Interviewer: The target is a helix-turn-helix transcriptional regulator from Bacillus.

Target sequence: MEIDLSNLSLGEKLRLKRRLGNLSQVQLCLELGLSHTDVPVISQIENGHIEKLPKKFVEPINKYLDIKE

Starting binder: MSEEEAEEELRELRKAIKDQKKIAEEYKGEPVSPEQVEDLREQVEYFKGYLEEIKADPTISAEDKEKIAKAIEELIRVFEEHYRELLRRLLQ

Designer: All structures and effects discussed here come from computational predictions of the interface, not from measurements.

Interviewer: What happens with Y to Q at position 46, in the binder's second helix?

Designer: Computed binding drops sharply. Y46 rests against target V26 and H36 and hydrogen-bonds to H36, whereas the glutamine variant has no reliable placement. Glutamine can form hydrogen bonds too, so the missing ingredient may be the broad aromatic ring.

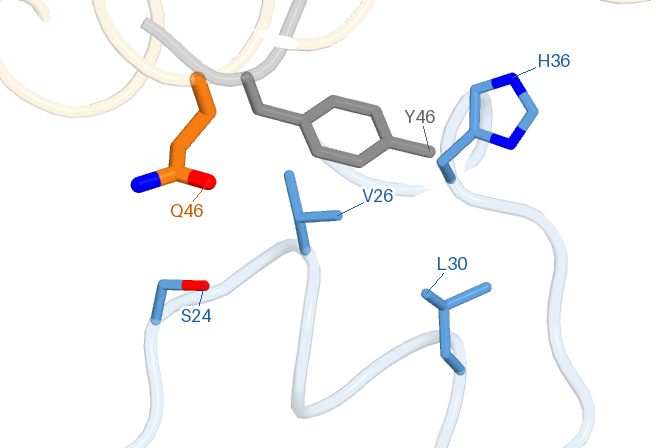
Y to Q at position 46 near target V26 and H36, with the old side chain gray, the new one orange and target residues blue. Each close-up shows one of several predicted models, with close polar atoms joined by dashes; some don't hold up in repeat predictions, and the text doesn't count them.

Interviewer: And next door, F to H at position 47?

Designer: That is a much poorer predicted binder. F47 lies against target H36, and with histidine the complex becomes uncertain. A smaller, more polar ring probably makes a worse nonpolar surface for H36.

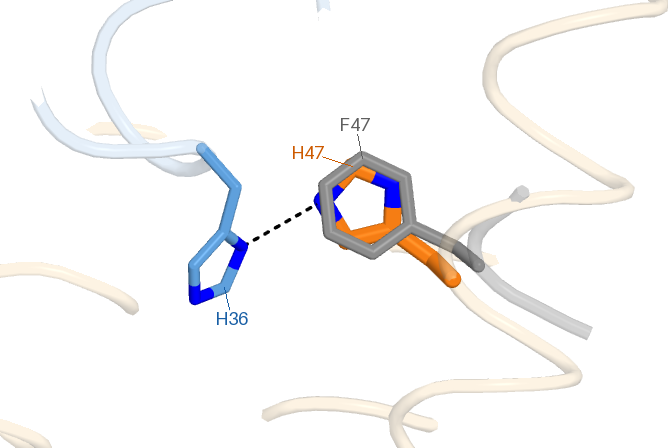
F to H at position 47, beside target H36.

Interviewer: The next round combines E to K at position 9, E to V at position 12 and E to K at position 30.

Designer: Computed binding falls far, and no dependable pose emerges. In the first helix, E9 hydrogen-bonds to target H36, and E12 to S35 and T37; E30, in a loop, bonds to target H49. All those glutamates go together, so I cannot blame any one substitution.

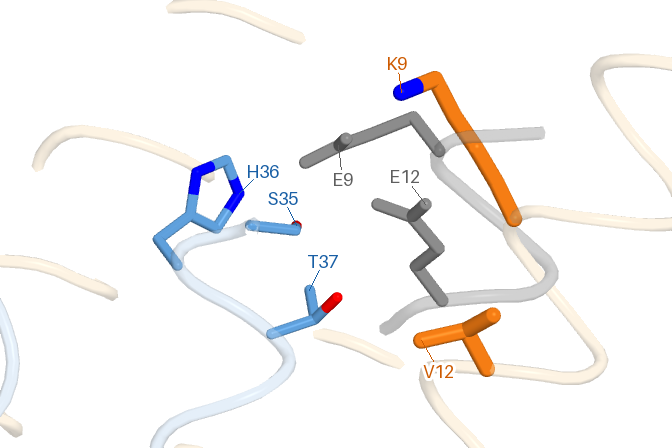
E to V at position 12 and E to K at position 9, near target S35, H36 and T37.

Interviewer: What about A to I at position 16?

Designer: It makes a far poorer predicted binder. A16, in the first helix, sits against target T37 and P40. The variant cannot be placed with confidence, but a branched side chain plausibly crowds a space that suits a methyl group.

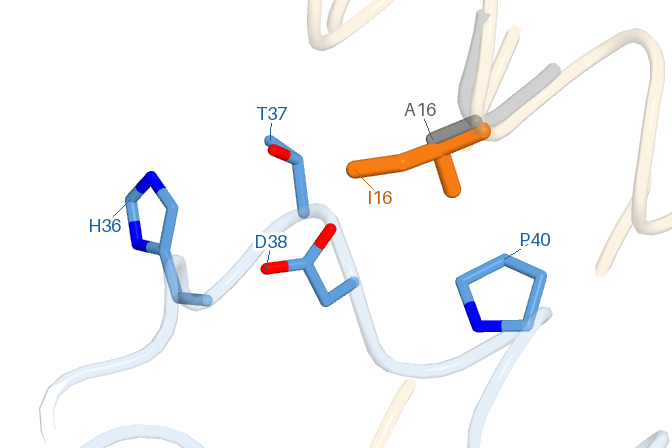
A to I at position 16, laid onto the parent pose near target T37 and P40.

Interviewer: And E to G at position 12?

Designer: Computed binding goes up, and this becomes the parent sequence. E12 hydrogen-bonds to target S35 and T37 and leans on T37, which glycine only brushes. Lost contacts don't explain a gain; perhaps fitting a long, charged side chain here costs more than its bonds repay.

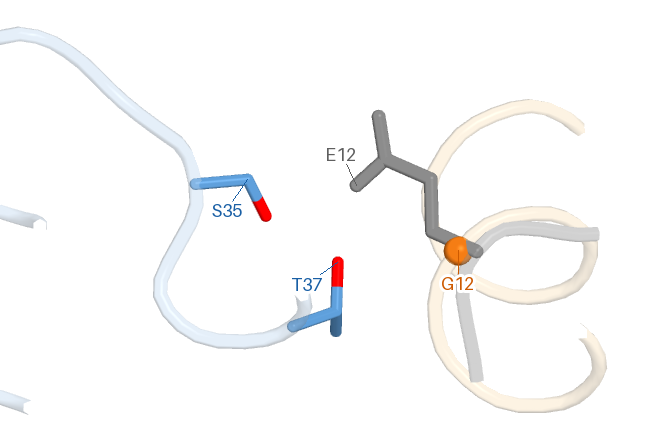
E to G at position 12, beside target S35 and T37.

Interviewer: How does E to D at position 30 fare?

Designer: Computed binding is about level, so the parent sequence stays. The shorter aspartate keeps the loop's hydrogen bond to target H49 but gives up the packing against it, which seems to matter little.

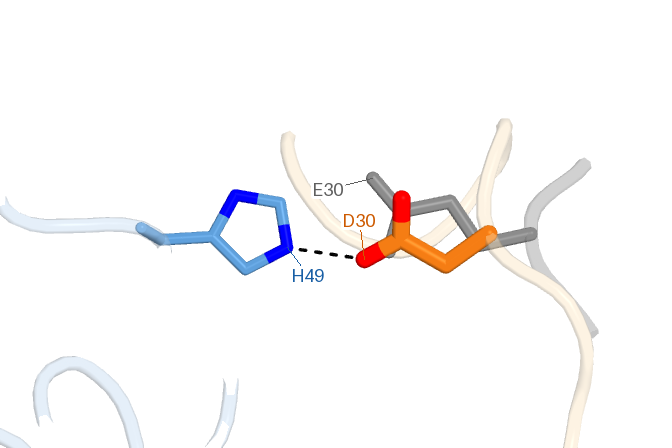
E to D at position 30, beside target H49.

Interviewer: Now take D to Y at position 19, F to Y at position 47 and Y to R at position 50.

Designer: Together they give a much poorer predicted binder. D19 touches target P40, while Y19 also reaches V41 and hydrogen-bonds to Q44. Y47 keeps its contact with target H36 and adds hydrogen bonds to it. But R50 hardly meets H36, where Y50 rested, and binder Y46 loses its bond to that histidine. Disturbing the aromatic group around H36 may outweigh the new contacts, though no substitution is isolated.

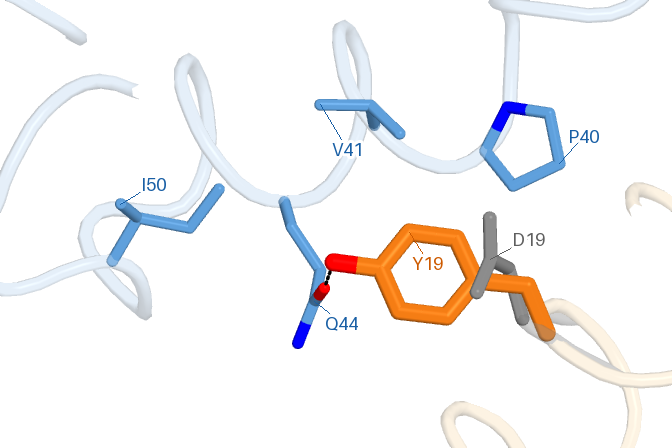
D to Y at position 19, near target P40, V41 and Q44.

Interviewer: What of E to G at position 9, I to V at position 23 and F to Y at position 79?

Designer: Computed binding goes down steeply, leaving no trustworthy pose. In the parent sequence, E9 bonds to target H36, I23 lies against P40 and Q44, and F79, in the third helix, grazes V39 and P40. Removing a bond, shortening a nonpolar side chain or adding a hydroxyl could each contribute.

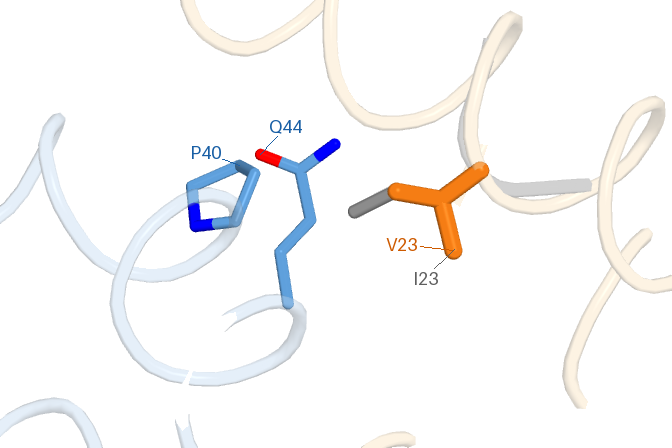
I to V at position 23, laid onto the parent pose near target P40 and Q44.

Interviewer: Back at position 46, what does Y to I do?

Designer: The result is a far poorer predicted binder, with no settled placement. Isoleucine is hydrophobic but has neither the flat ring that meets target V26 and H36 nor the hydroxyl for bonding. Since glutamine also fares badly, the site appears to want tyrosine's shape and chemistry together.

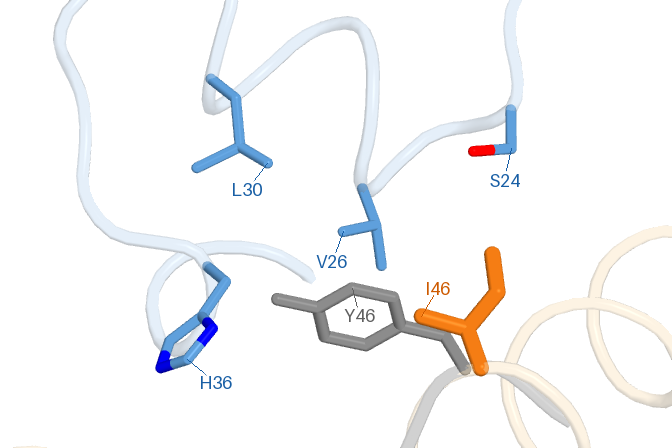
Y to I at position 46, laid onto the parent pose near target V26 and H36.

Interviewer: Next come G to W at position 12, E to D at position 35 and Y to L at position 50.

Designer: Computed binding plunges, and the arrangement of the chains is uncertain. In the parent sequence, G12 skims target T37, while E35 and Y50, both in the second helix, contact R19 and H36 respectively. Tryptophan might crowd T37, but this round cannot separate the effects.

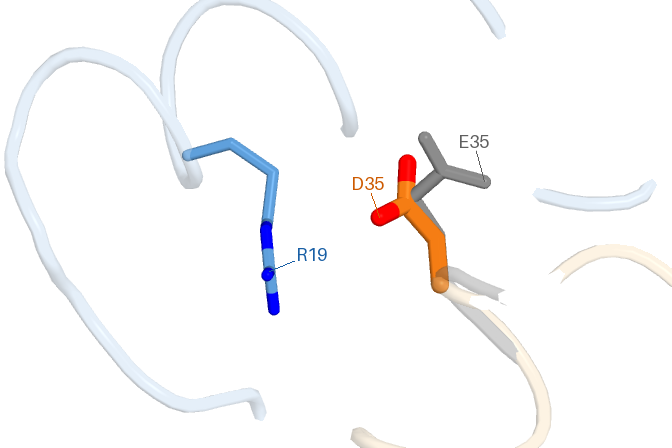
E to D at position 35, beside target R19.

Interviewer: And E to S at position 26?

Designer: It is a comparable predicted binder and is not carried forward. E26, late in the first helix, only grazes target Q44 in this parent. Serine hydrogen-bonds to target H49, and binder Q20 gains contact with P40, without a net benefit.

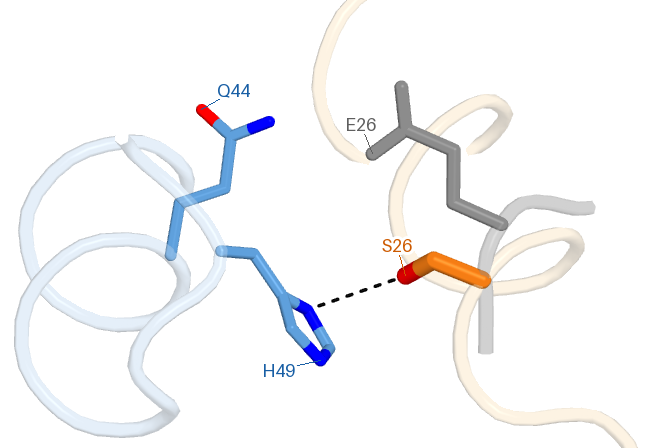
E to S at position 26, near target Q44 and H49.

Interviewer: What happens with D to H at position 39?

Designer: Computed binding goes down a long way. D39, in the second helix, forms a salt bridge with target R18, and both touches and hydrogen-bonds to Q25. Histidine still touches Q25 but loses that bond, and meets R18 with just a hydrogen bond. The negative charge seems valuable here, even with target E46 nearby.

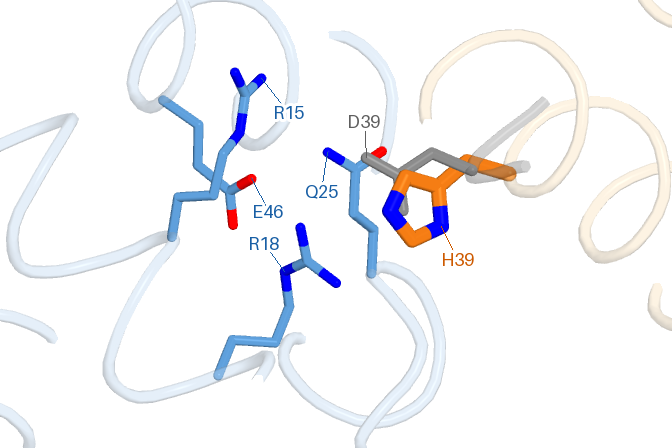
D to H at position 39, among target R15, R18, Q25 and E46.

Interviewer: Consider I to L at position 23, E to L at position 35 and Y to R at position 46.

Designer: This is a much poorer predicted binder, without a credible pose. In the parent sequence, I23 contacts target P40 and Q44, E35 contacts R19, and Y46 meets V26 and H36. Losing the tyrosine is my suspect, given the single substitutions there, but the others may contribute.

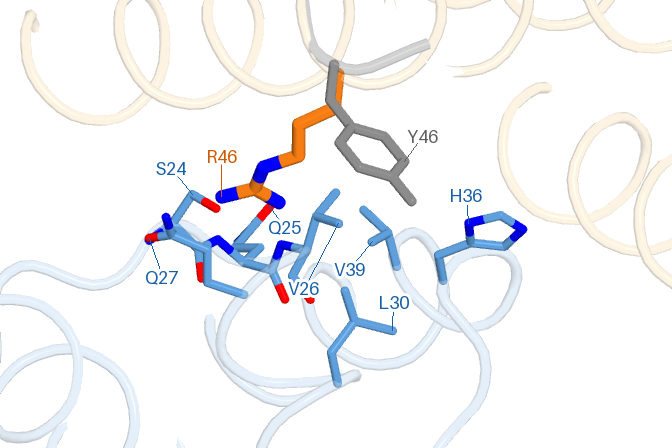
Y to R at position 46, laid onto the parent pose near target V26 and H36.

Interviewer: What about D to E at position 19, I to L at position 23 and Q to N at position 43?

Designer: Computed binding rises, and all three enter the parent sequence. The longer E19 trades target P40 for V41 and hydrogen bonds with Q44. L23 also leaves P40, keeping Q44 and adding S43 and H49, while binder Q20 takes up contact with P40. In the second helix, N43 retains the bond to target Q25 but loses contact with V39. The first helix may fit better, though the credit belongs to the set.

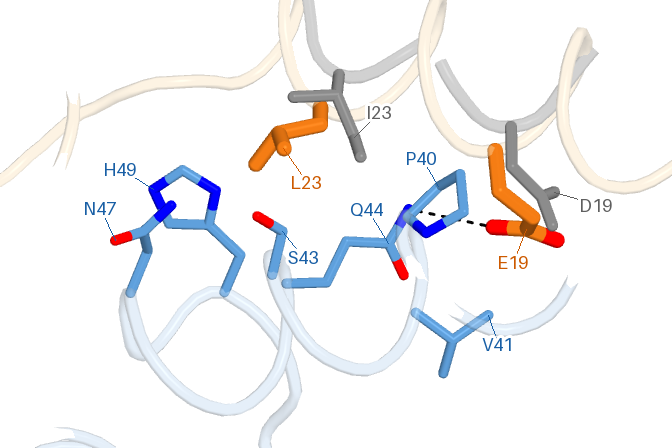
I to L at position 23 and D to E at position 19, near target P40, V41, S43, Q44 and H49.

Interviewer: And Y to L at position 50 on its own?

Designer: Computed binding barely moves, so Y50 stays. Leucine rests against target H36 as tyrosine does, suggesting that nonpolar bulk suffices. It also hints that the earlier drop involving this substitution came from its companions, although the parent differed.

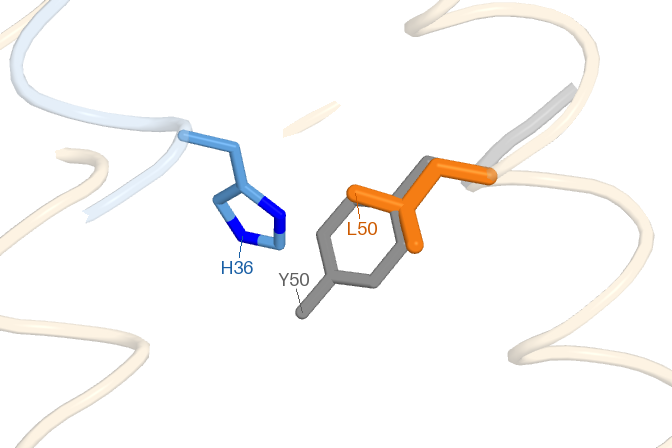
Y to L at position 50, beside target H36.

Interviewer: Does E to R at position 42 matter?

Designer: Computed binding holds steady, and the parent sequence is kept. E42, in the second helix, has only glancing contact with target R19 and S24, while arginine settles against S24. Tolerating a charge reversal suggests a peripheral position.

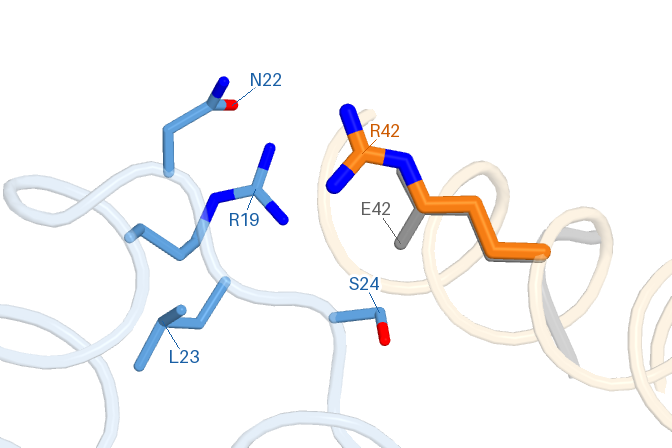
E to R at position 42, near target R19 and S24.

Interviewer: And E to R at position 9?

Designer: It is neither a better nor a poorer predicted binder, and E9 remains. The hydrogen bond to target H36 disappears, and arginine finds no lasting partner, so that bond looks dispensable.

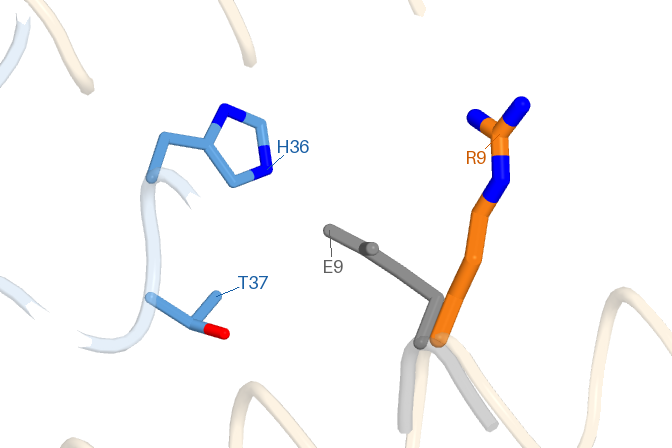
E to R at position 9, near target H36 and T37.

Interviewer: What does Y to Q at position 27 do?

Designer: It gives a better predicted binder, the new parent sequence. Y27, near the end of the first helix, presses on target H49, whereas glutamine only brushes N47 and H49. Binder L23 loses its H49 contact too. The contacts don't account for the gain, though a flexible polar side chain may suit this edge better than a bulky ring.

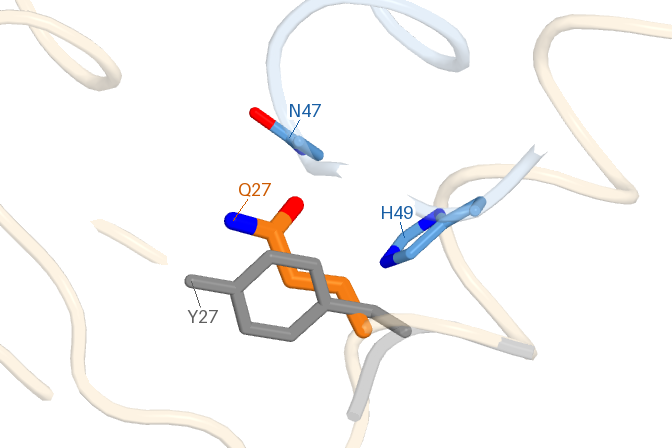
Y to Q at position 27, near target N47 and H49.

Interviewer: And L to F at position 23?

Designer: Computed binding is essentially unchanged, so L23 stays. Phenylalanine keeps target S43 and Q44 and extends to N47 and H49, but binder E26 stops leaning on H49. The gain and loss may cancel.

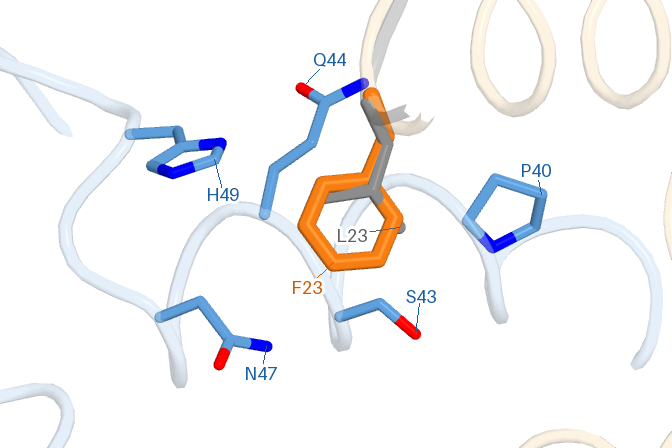
L to F at position 23, near target S43, Q44, N47 and H49.

Interviewer: Which design comes out best overall?

Designer: The one carrying G12, E19, L23, Q27 and N43. It is a far better predicted binder than the start, with a confidently modelled interface.

Final sequence: MSEEEAEEELRGLRKAIKEQKKLAEEQKGEPVSPEQVEDLRENVEYFKGYLEEIKADPTISAEDKEKIAKAIEELIRVFEEHYRELLRRLLQ

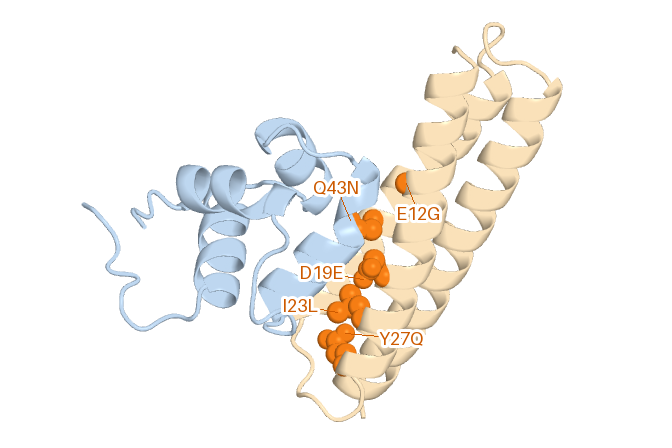
The final complex, with the target pale blue, the binder pale orange and side chains that differ from the start as orange spheres.

Interviewer: So what does this target want from a binder?

Designer: The predictions favor an aromatic, nonpolar group around target H36: tyrosine at binder position 46, which also covers V26, phenylalanine at 47, and tyrosine or leucine at 50. They favor aspartate at 39, which in the final model forms salt bridges with target R15, R18 and R19, and an amide at 43 bonding to Q25.

Along the first helix, they favor small residues at 12 and 16, facing target T37, and glutamine over tyrosine at 27. Glutamate at 19 and leucine at 23 suit the surface around target Q44, although their benefit appears only in combination with N43, and phenylalanine serves equally at 23. Positions 9, 26, 30 and 42 each tolerate the single substitution tried.

The predictions argue against replacing Y46, putting histidine at 39 or 47, or adding bulk at 16. Extra contacts alone do not reliably raise computed binding.